# Mutations in a minibinder against UPF0102 protein A3F14_03155

The target is the bacterial UPF0102 protein A3F14_03155.

Target sequence: MRPMDSQVIGKSAEAAACHFLETKGLRLLEKNYHCFYGEIDLIMQDLDDVVFVEVRQRSSKDYGNALESITKPKIKKLVKAATHFLQKKHWLYTINSRFDIIAIQASHGKTEVNWVKNAFWVDT

Starting binder sequence: NLEKIRKVKRQISVLHEQWGRKMDEATAAFGKSEQGGREHDAIAAYYESALKEKHEELRRLEREEAAAQ

Computed backbone of the complex, before any changes:
Amino acid sequence: MRPMDSQVIGKSAEAAACHFLETKGLRLLEKNYHCFYGEIDLIMQDLDDVVFVEVRQRSSKDYGNALESITKPKIKKLVKAATHFLQKKHWLYTINSRFDIIAIQASHGKTEVNWVKNAFWVDT
Amino acid sequence: NLEKIRKVKRQISVLHEQWGRKMDEATAAFGKSEQGGREHDAIAAYYESALKEKHEELRRLEREEAAAQ
């Protein structure tokens, strides 16, 4: 018999993040977008905004600032991938977008979600 | 004014199509090699600059059209 919390954690932190954001009113546009520069875990729509979401899974002892867990090289790759997505949709410079981080912490059969909106900026 | 706006919008659409073709061509020619990375970056730099200029022009024209109402 599988514990419900263990099955949720074992399936995908991305699925948990997507579900959490949907309960907050966001709509899924795409999962696991791949391009030359890399990949984006989730692409969501929040009203008129396109939201690029990086999903992180952390232990309780390692939890700190969500921004501390993402490096400048990773940010650069995410920005390039997001630009590629917006370009393919012909949305570049016509639609608002932002980058969010969802940190998933699973401990003792419990899932905690930390949502950092506007986790980093794209200079225009 | 409206015709200039339509022309700039067409130019923006053409730039997006060209960008997509250039990226696809670079991927087909070089894959995920280091040269492929350089080619993709160069293509992106060129078209990002061109699109930024066109969008700035479009915003200016739209502002002028709104003021003329």

All structures and effects on binding are computed predictions, presumably reasonable but not measured.

1. According to the prediction, the H16->Y + H40->Q + H55->V mutant binds far worse than the starting design, which remains the running best. In the starting binder, H16 on helix 1 hydrogen-bonds to target Q87 and lies against Q87 and H90. On helix 2, H40 rests on target F36 and Y37, while H55 meets target Y93 and hydrogen-bonds to the backbone of L92. The mutant has no reliable placement, and the loss cannot be assigned to any one mutation.

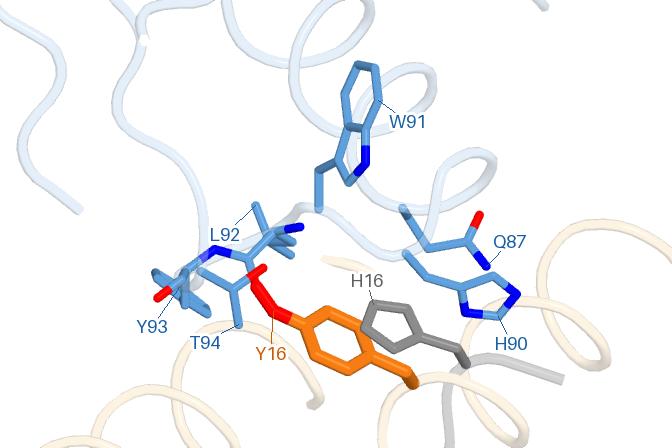
Binder H16->Y with target Q87, H90, L92 and Y93, showing the old side chain in gray, the new one in orange and target residues in blue. Only one of the repeated predictions is pictured each time, with dashes for its possible hydrogen bonds; the text follows the consensus of the predictions, so the two can differ.

2. H40->R + L51->I weakens predicted affinity. It replaces the ring lying against target F36 and Y37 with a flexible, charged chain, and reshapes a contact with target Y93. Poorer packing on these aromatic rings is plausible, but the modeled complex is too uncertain to show it.

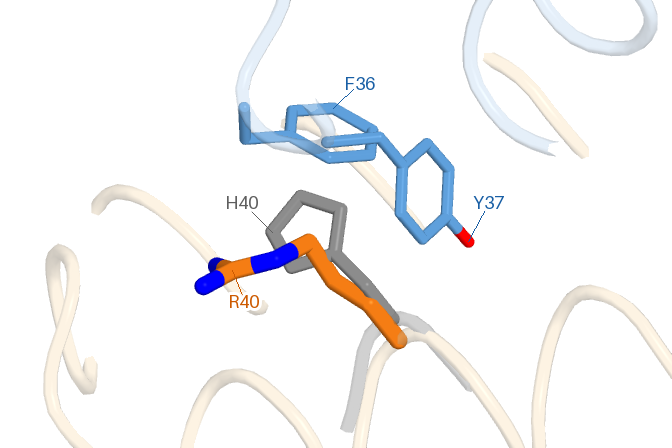
Binder H40->R beside target F36 and Y37.

3. It would seem that H40->I + K52->M leaves computed affinity lower. Binder K52 normally touches target Y93, and the mutant's contacts are unresolved. Glutamine, arginine and isoleucine at binder position 40 all accompany losses, which suggests that the flat histidine ring suits target F36 and Y37, although none of these replacements is tested alone.

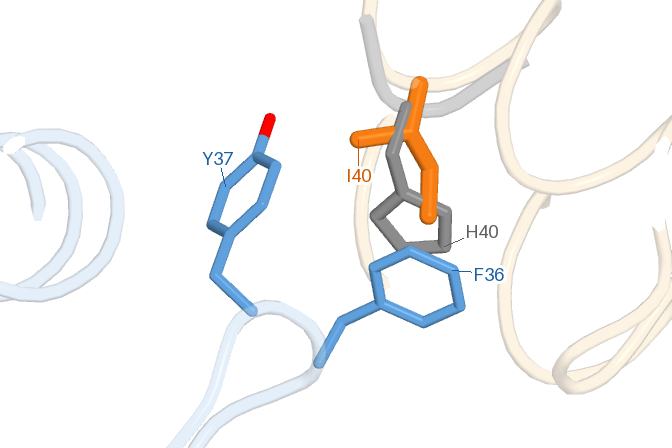
Binder H40->I beside target F36 and Y37.

4. Checked in silico, H16->L + A44->G + K52->Y looks like a large downgrade. Leucine cannot reproduce the hydrogen bond from the H16 side chain to the backbone of target Q87. Replacing A44, which only grazes target Y37, with glycine may also loosen helix 2. Both explanations are inferences, as the mutant does not dock convincingly.

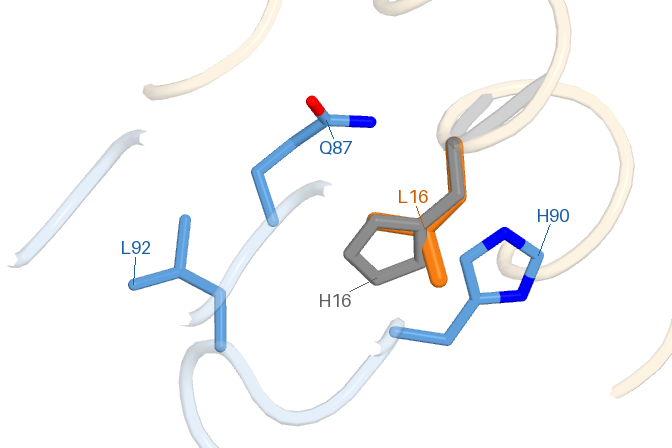
Binder H16->L, overlaid on the earlier design's pose, with target Q87, H90 and L92.

5. The prediction flags G20->N + G31->V + S33->V as a possible large affinity loss. Beforehand, binder G20 and G31 only brush target Q87 and F36, respectively, and binder S33 has no lasting contact. No dependable arrangement emerges for the mutant. Positions 31 and 33 lie in the binder's loop, where branched valines might hinder the turn.

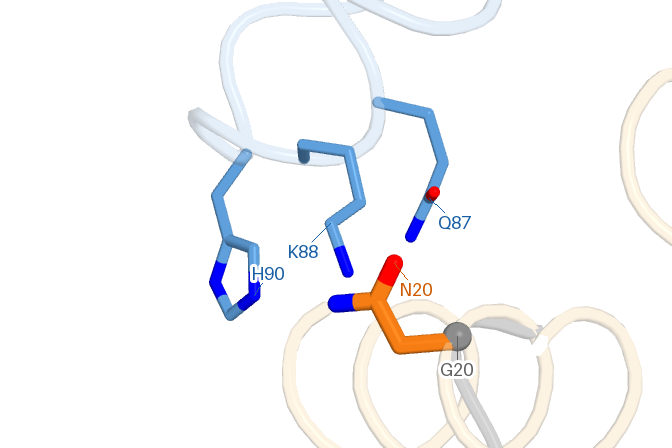
Binder G20->N, overlaid on the earlier design's pose, with target Q87, K88 and H90.

6. When R38->K is modeled, the complex is essentially unaffected. Neither side chain at this helix 2 position steadily engages the target, and the positive charge is preserved. The mutation is not kept.

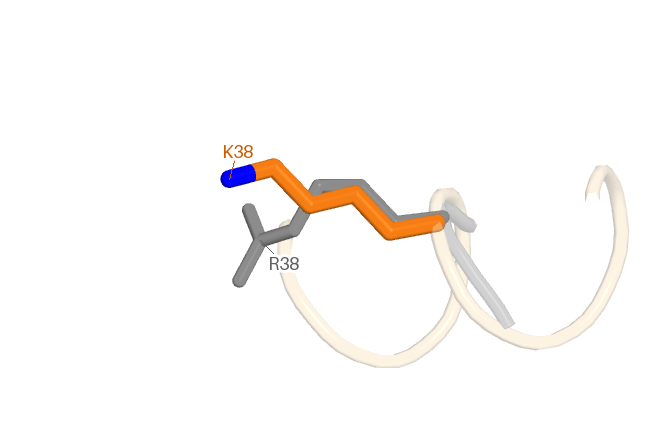
Binder R38->K, with no target residue close enough to draw.

7. The D41->E mutant is predicted to bind worse than the running best. D41, on binder helix 2, forms a salt bridge with target K80, whereas the mutant cannot be placed with confidence. Glutamate keeps the charge but adds a methylene group, so side-chain length appears to matter here.

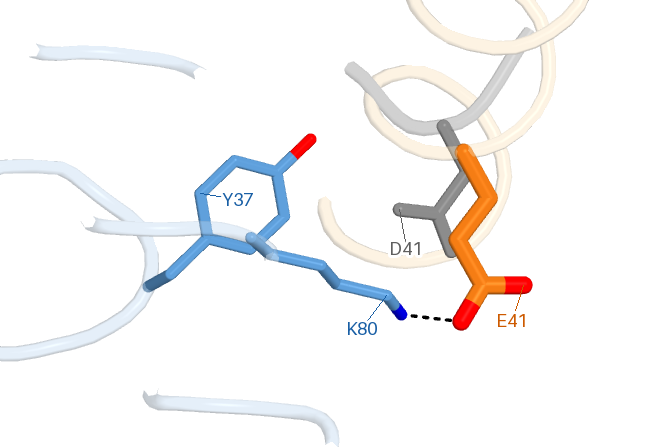
Binder D41->E with target Y37 and K80.

8. K32->E leaves predicted affinity about as it is and is not kept. This binder loop residue lies against target F36 both before and after the charge reversal. The contact may rely on the aliphatic stretch that lysine and glutamate share.

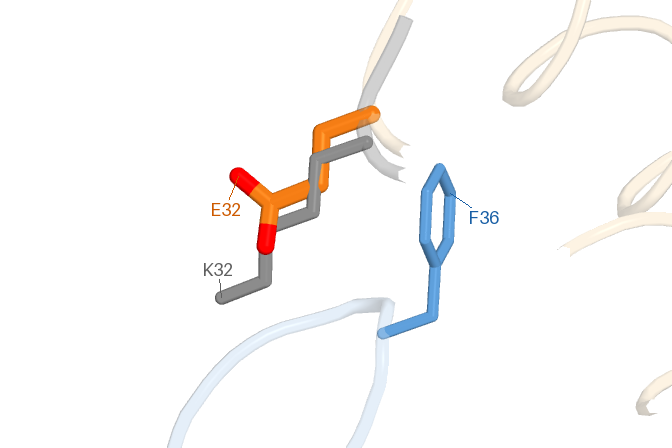
Binder K32->E beside target F36.

9. G20->N + A44->M + H55->F appears to leave computed affinity higher, and the mutant becomes the running best. N20 hydrogen-bonds to target Q87, which glycine hardly reaches. M44 extends across target Y37, K80 and T83, apparently filling space that alanine leaves open. F55 gives up the hydrogen bond to the backbone of target L92 but packs against Y93 and T94. Elsewhere, binder H16 gains a hydrogen bond to the side chain of target Q87, and the backbone of binder E48 gains one to target Y93. The credit cannot be divided, but G20->N, also present in mutant 5, is evidently tolerable in this combination.

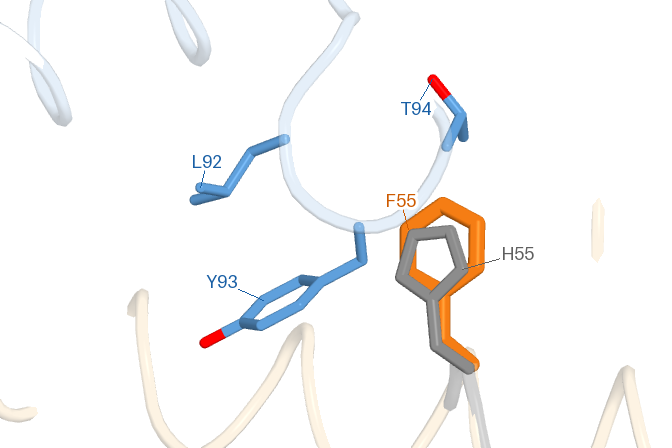
Binder H55->F with target L92, Y93 and T94.

10. In silico, F30->Y looks like a wash and is not kept. Neither ring at this helix 1 position makes a persistent target contact, so the added hydroxyl presumably has little to offer.

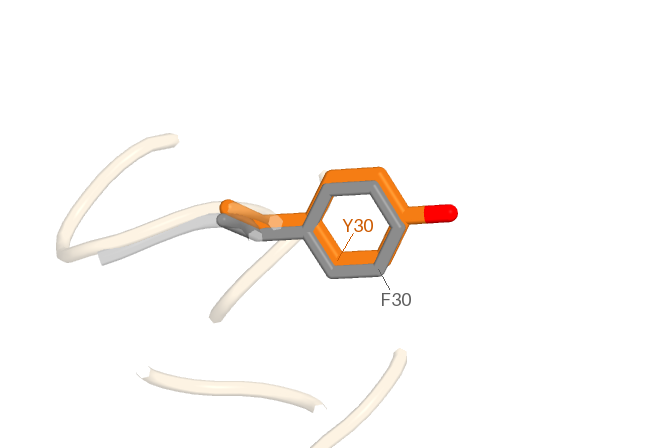
Binder F30->Y, with no target residue close enough to draw.

11. H16->S + G36->L + E48->Y is flagged for a large predicted loss of affinity. S16 still hydrogen-bonds to target Q87 but lacks the histidine's packing against Q87 and H90. L36 loses the glycine's faint contact with target F36. Y48 lies against target T83, L92 and Y93, but its backbone no longer bonds to Y93. The lost ring at 16 or the lost bond at 48 may outweigh the new packing, though neither is isolated.

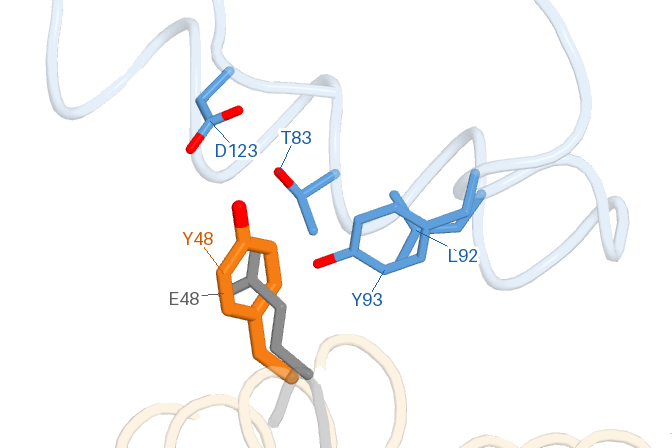
Binder E48->Y with target T83, L92, Y93 and D123.

12. When G37->E is modeled, the complex is stabilized, and the mutation joins the running best. Glycine scarcely reaches target F36, whereas glutamate packs against it, and binder M23 gains contact with target Y37. The benefit may come from fuller coverage of these rings, or from a steadier helix 2 once the glycine is replaced.

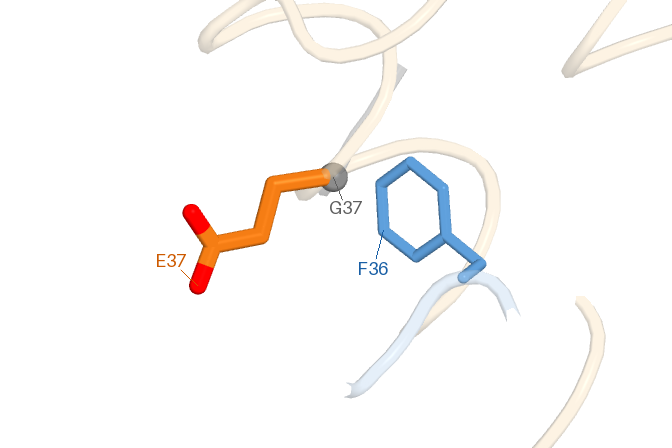
Binder G37->E beside target F36.

13. According to the prediction, S13->L + K52->Y binds better than the running best, and both mutations are carried forward. L13, on helix 1, lightly touches target H90, where serine has no steady contact. Y52 keeps the lysine's contact with target Y93, perhaps offering a broader surface, and binder E48 now rests on target T83. Either mutation could be responsible. K52->Y also occurs in mutant 4, whose loss may therefore stem from its other mutations or its different background.

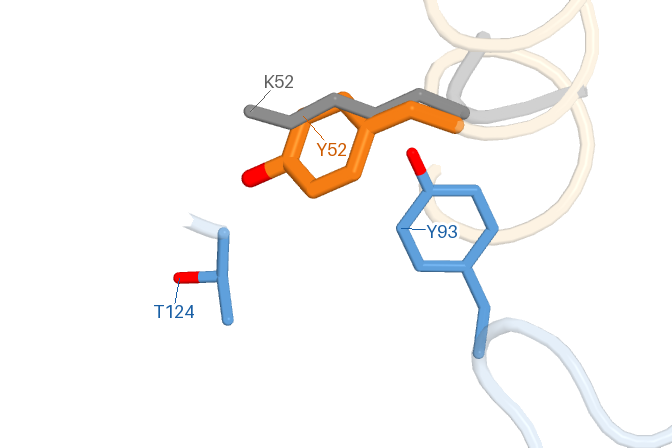
Binder K52->Y with target Y93 and T124.

14. W19->Q + G31->N + D41->F greatly weakens predicted affinity. It removes the tryptophan lying against target Q87 and L92, the loop glycine near target F36, and the charge that pairs with target K80. Any of these could matter, and the mutant yields no trustworthy pose to distinguish them.

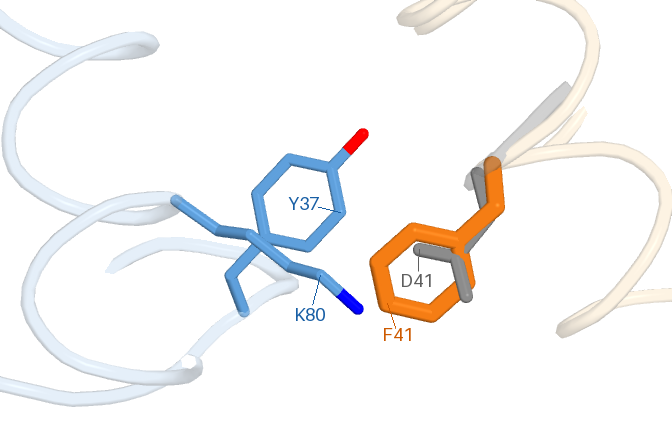
Binder D41->F, overlaid on the earlier design's pose, with target Y37 and K80.

15. It would seem that E48->D leaves modeled affinity lower. E48 packs against target T83 and hydrogen-bonds through its backbone to target Y93. D48 bonds to Y93 through its side chain instead and loses the T83 contact. With charge unchanged, the shorter reach is the likely cause.

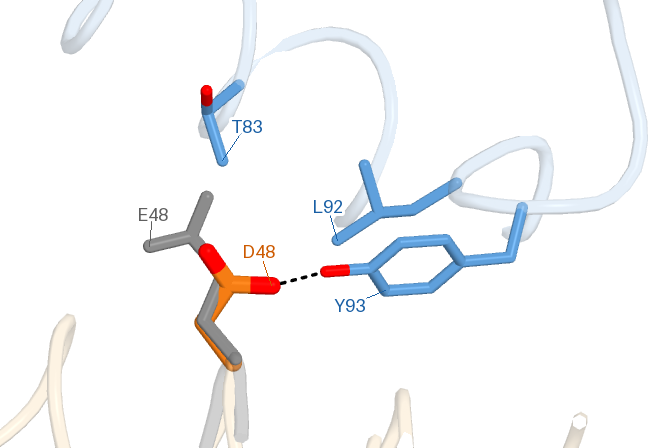
Binder E48->D with target T83, L92 and Y93.

16. Checked in silico, N20->I looks like a large downgrade. Isoleucine only skims target Q87 and cannot replace the asparagine's hydrogen bond. A new contact between binder W19 and target T83 does not compensate. This single mutation suggests that the polar pairing with Q87 is important.

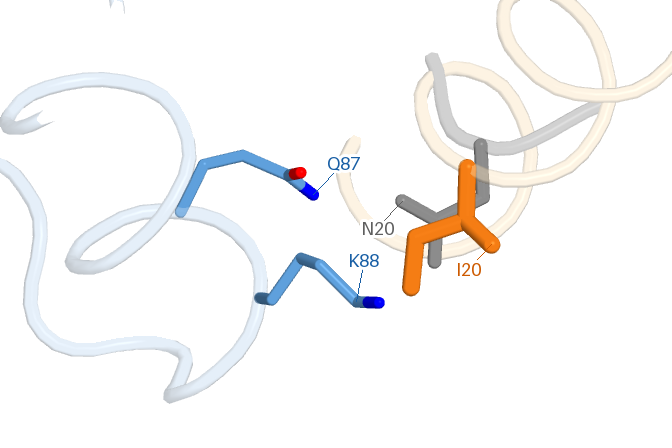
Binder N20->I with target Q87 and K88.

The best design overall is mutant 13, which carries S13->L + G20->N + G37->E + A44->M + K52->Y + H55->F. It is predicted to bind far better than the starting design, with a confidently modeled interface.

Final binder sequence: NLEKIRKVKRQILVLHEQWNRKMDEATAAFGKSEQGEREHDAIMAYYESALYEKFEELRRLEREEAAAQ

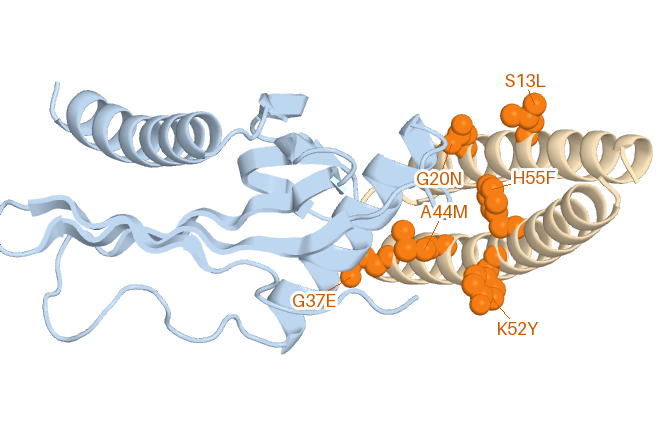
The whole final complex, with the target in pale blue, the binder in pale orange and side chains that differ from the start as orange spheres.

The predictions favor a binder that hydrogen-bonds to target Q87 and covers the target's aromatic loop residues F36, Y37 and Y93. Around Q87, they favor asparagine at binder position 20, supported by the rings of H16 and W19. Target F36 and Y37 are covered by binder M23, K32, E37, H40 and M44, with glutamate preferred to glycine at 37 and either charge tolerated at 32. Target Y93 is met by the hydrophobic and aromatic side chains of binder L51, Y52 and F55. Acidic residues need a suitable length: aspartate at binder position 41 for target K80, and glutamate at 48 for target T83.

The preferences at binder positions 20, 37, 41 and 48 rest on single mutations, while most others are inferred from contacts and combined changes. The predictions argue against swapping the acids at 41 and 48 or putting a nonpolar residue such as isoleucine at 20. More tentatively, they disfavor replacing binder H16, W19, H40 or the loop residue G31. Conservative changes away from the interface, at binder positions 30 and 38, bring no predicted gain.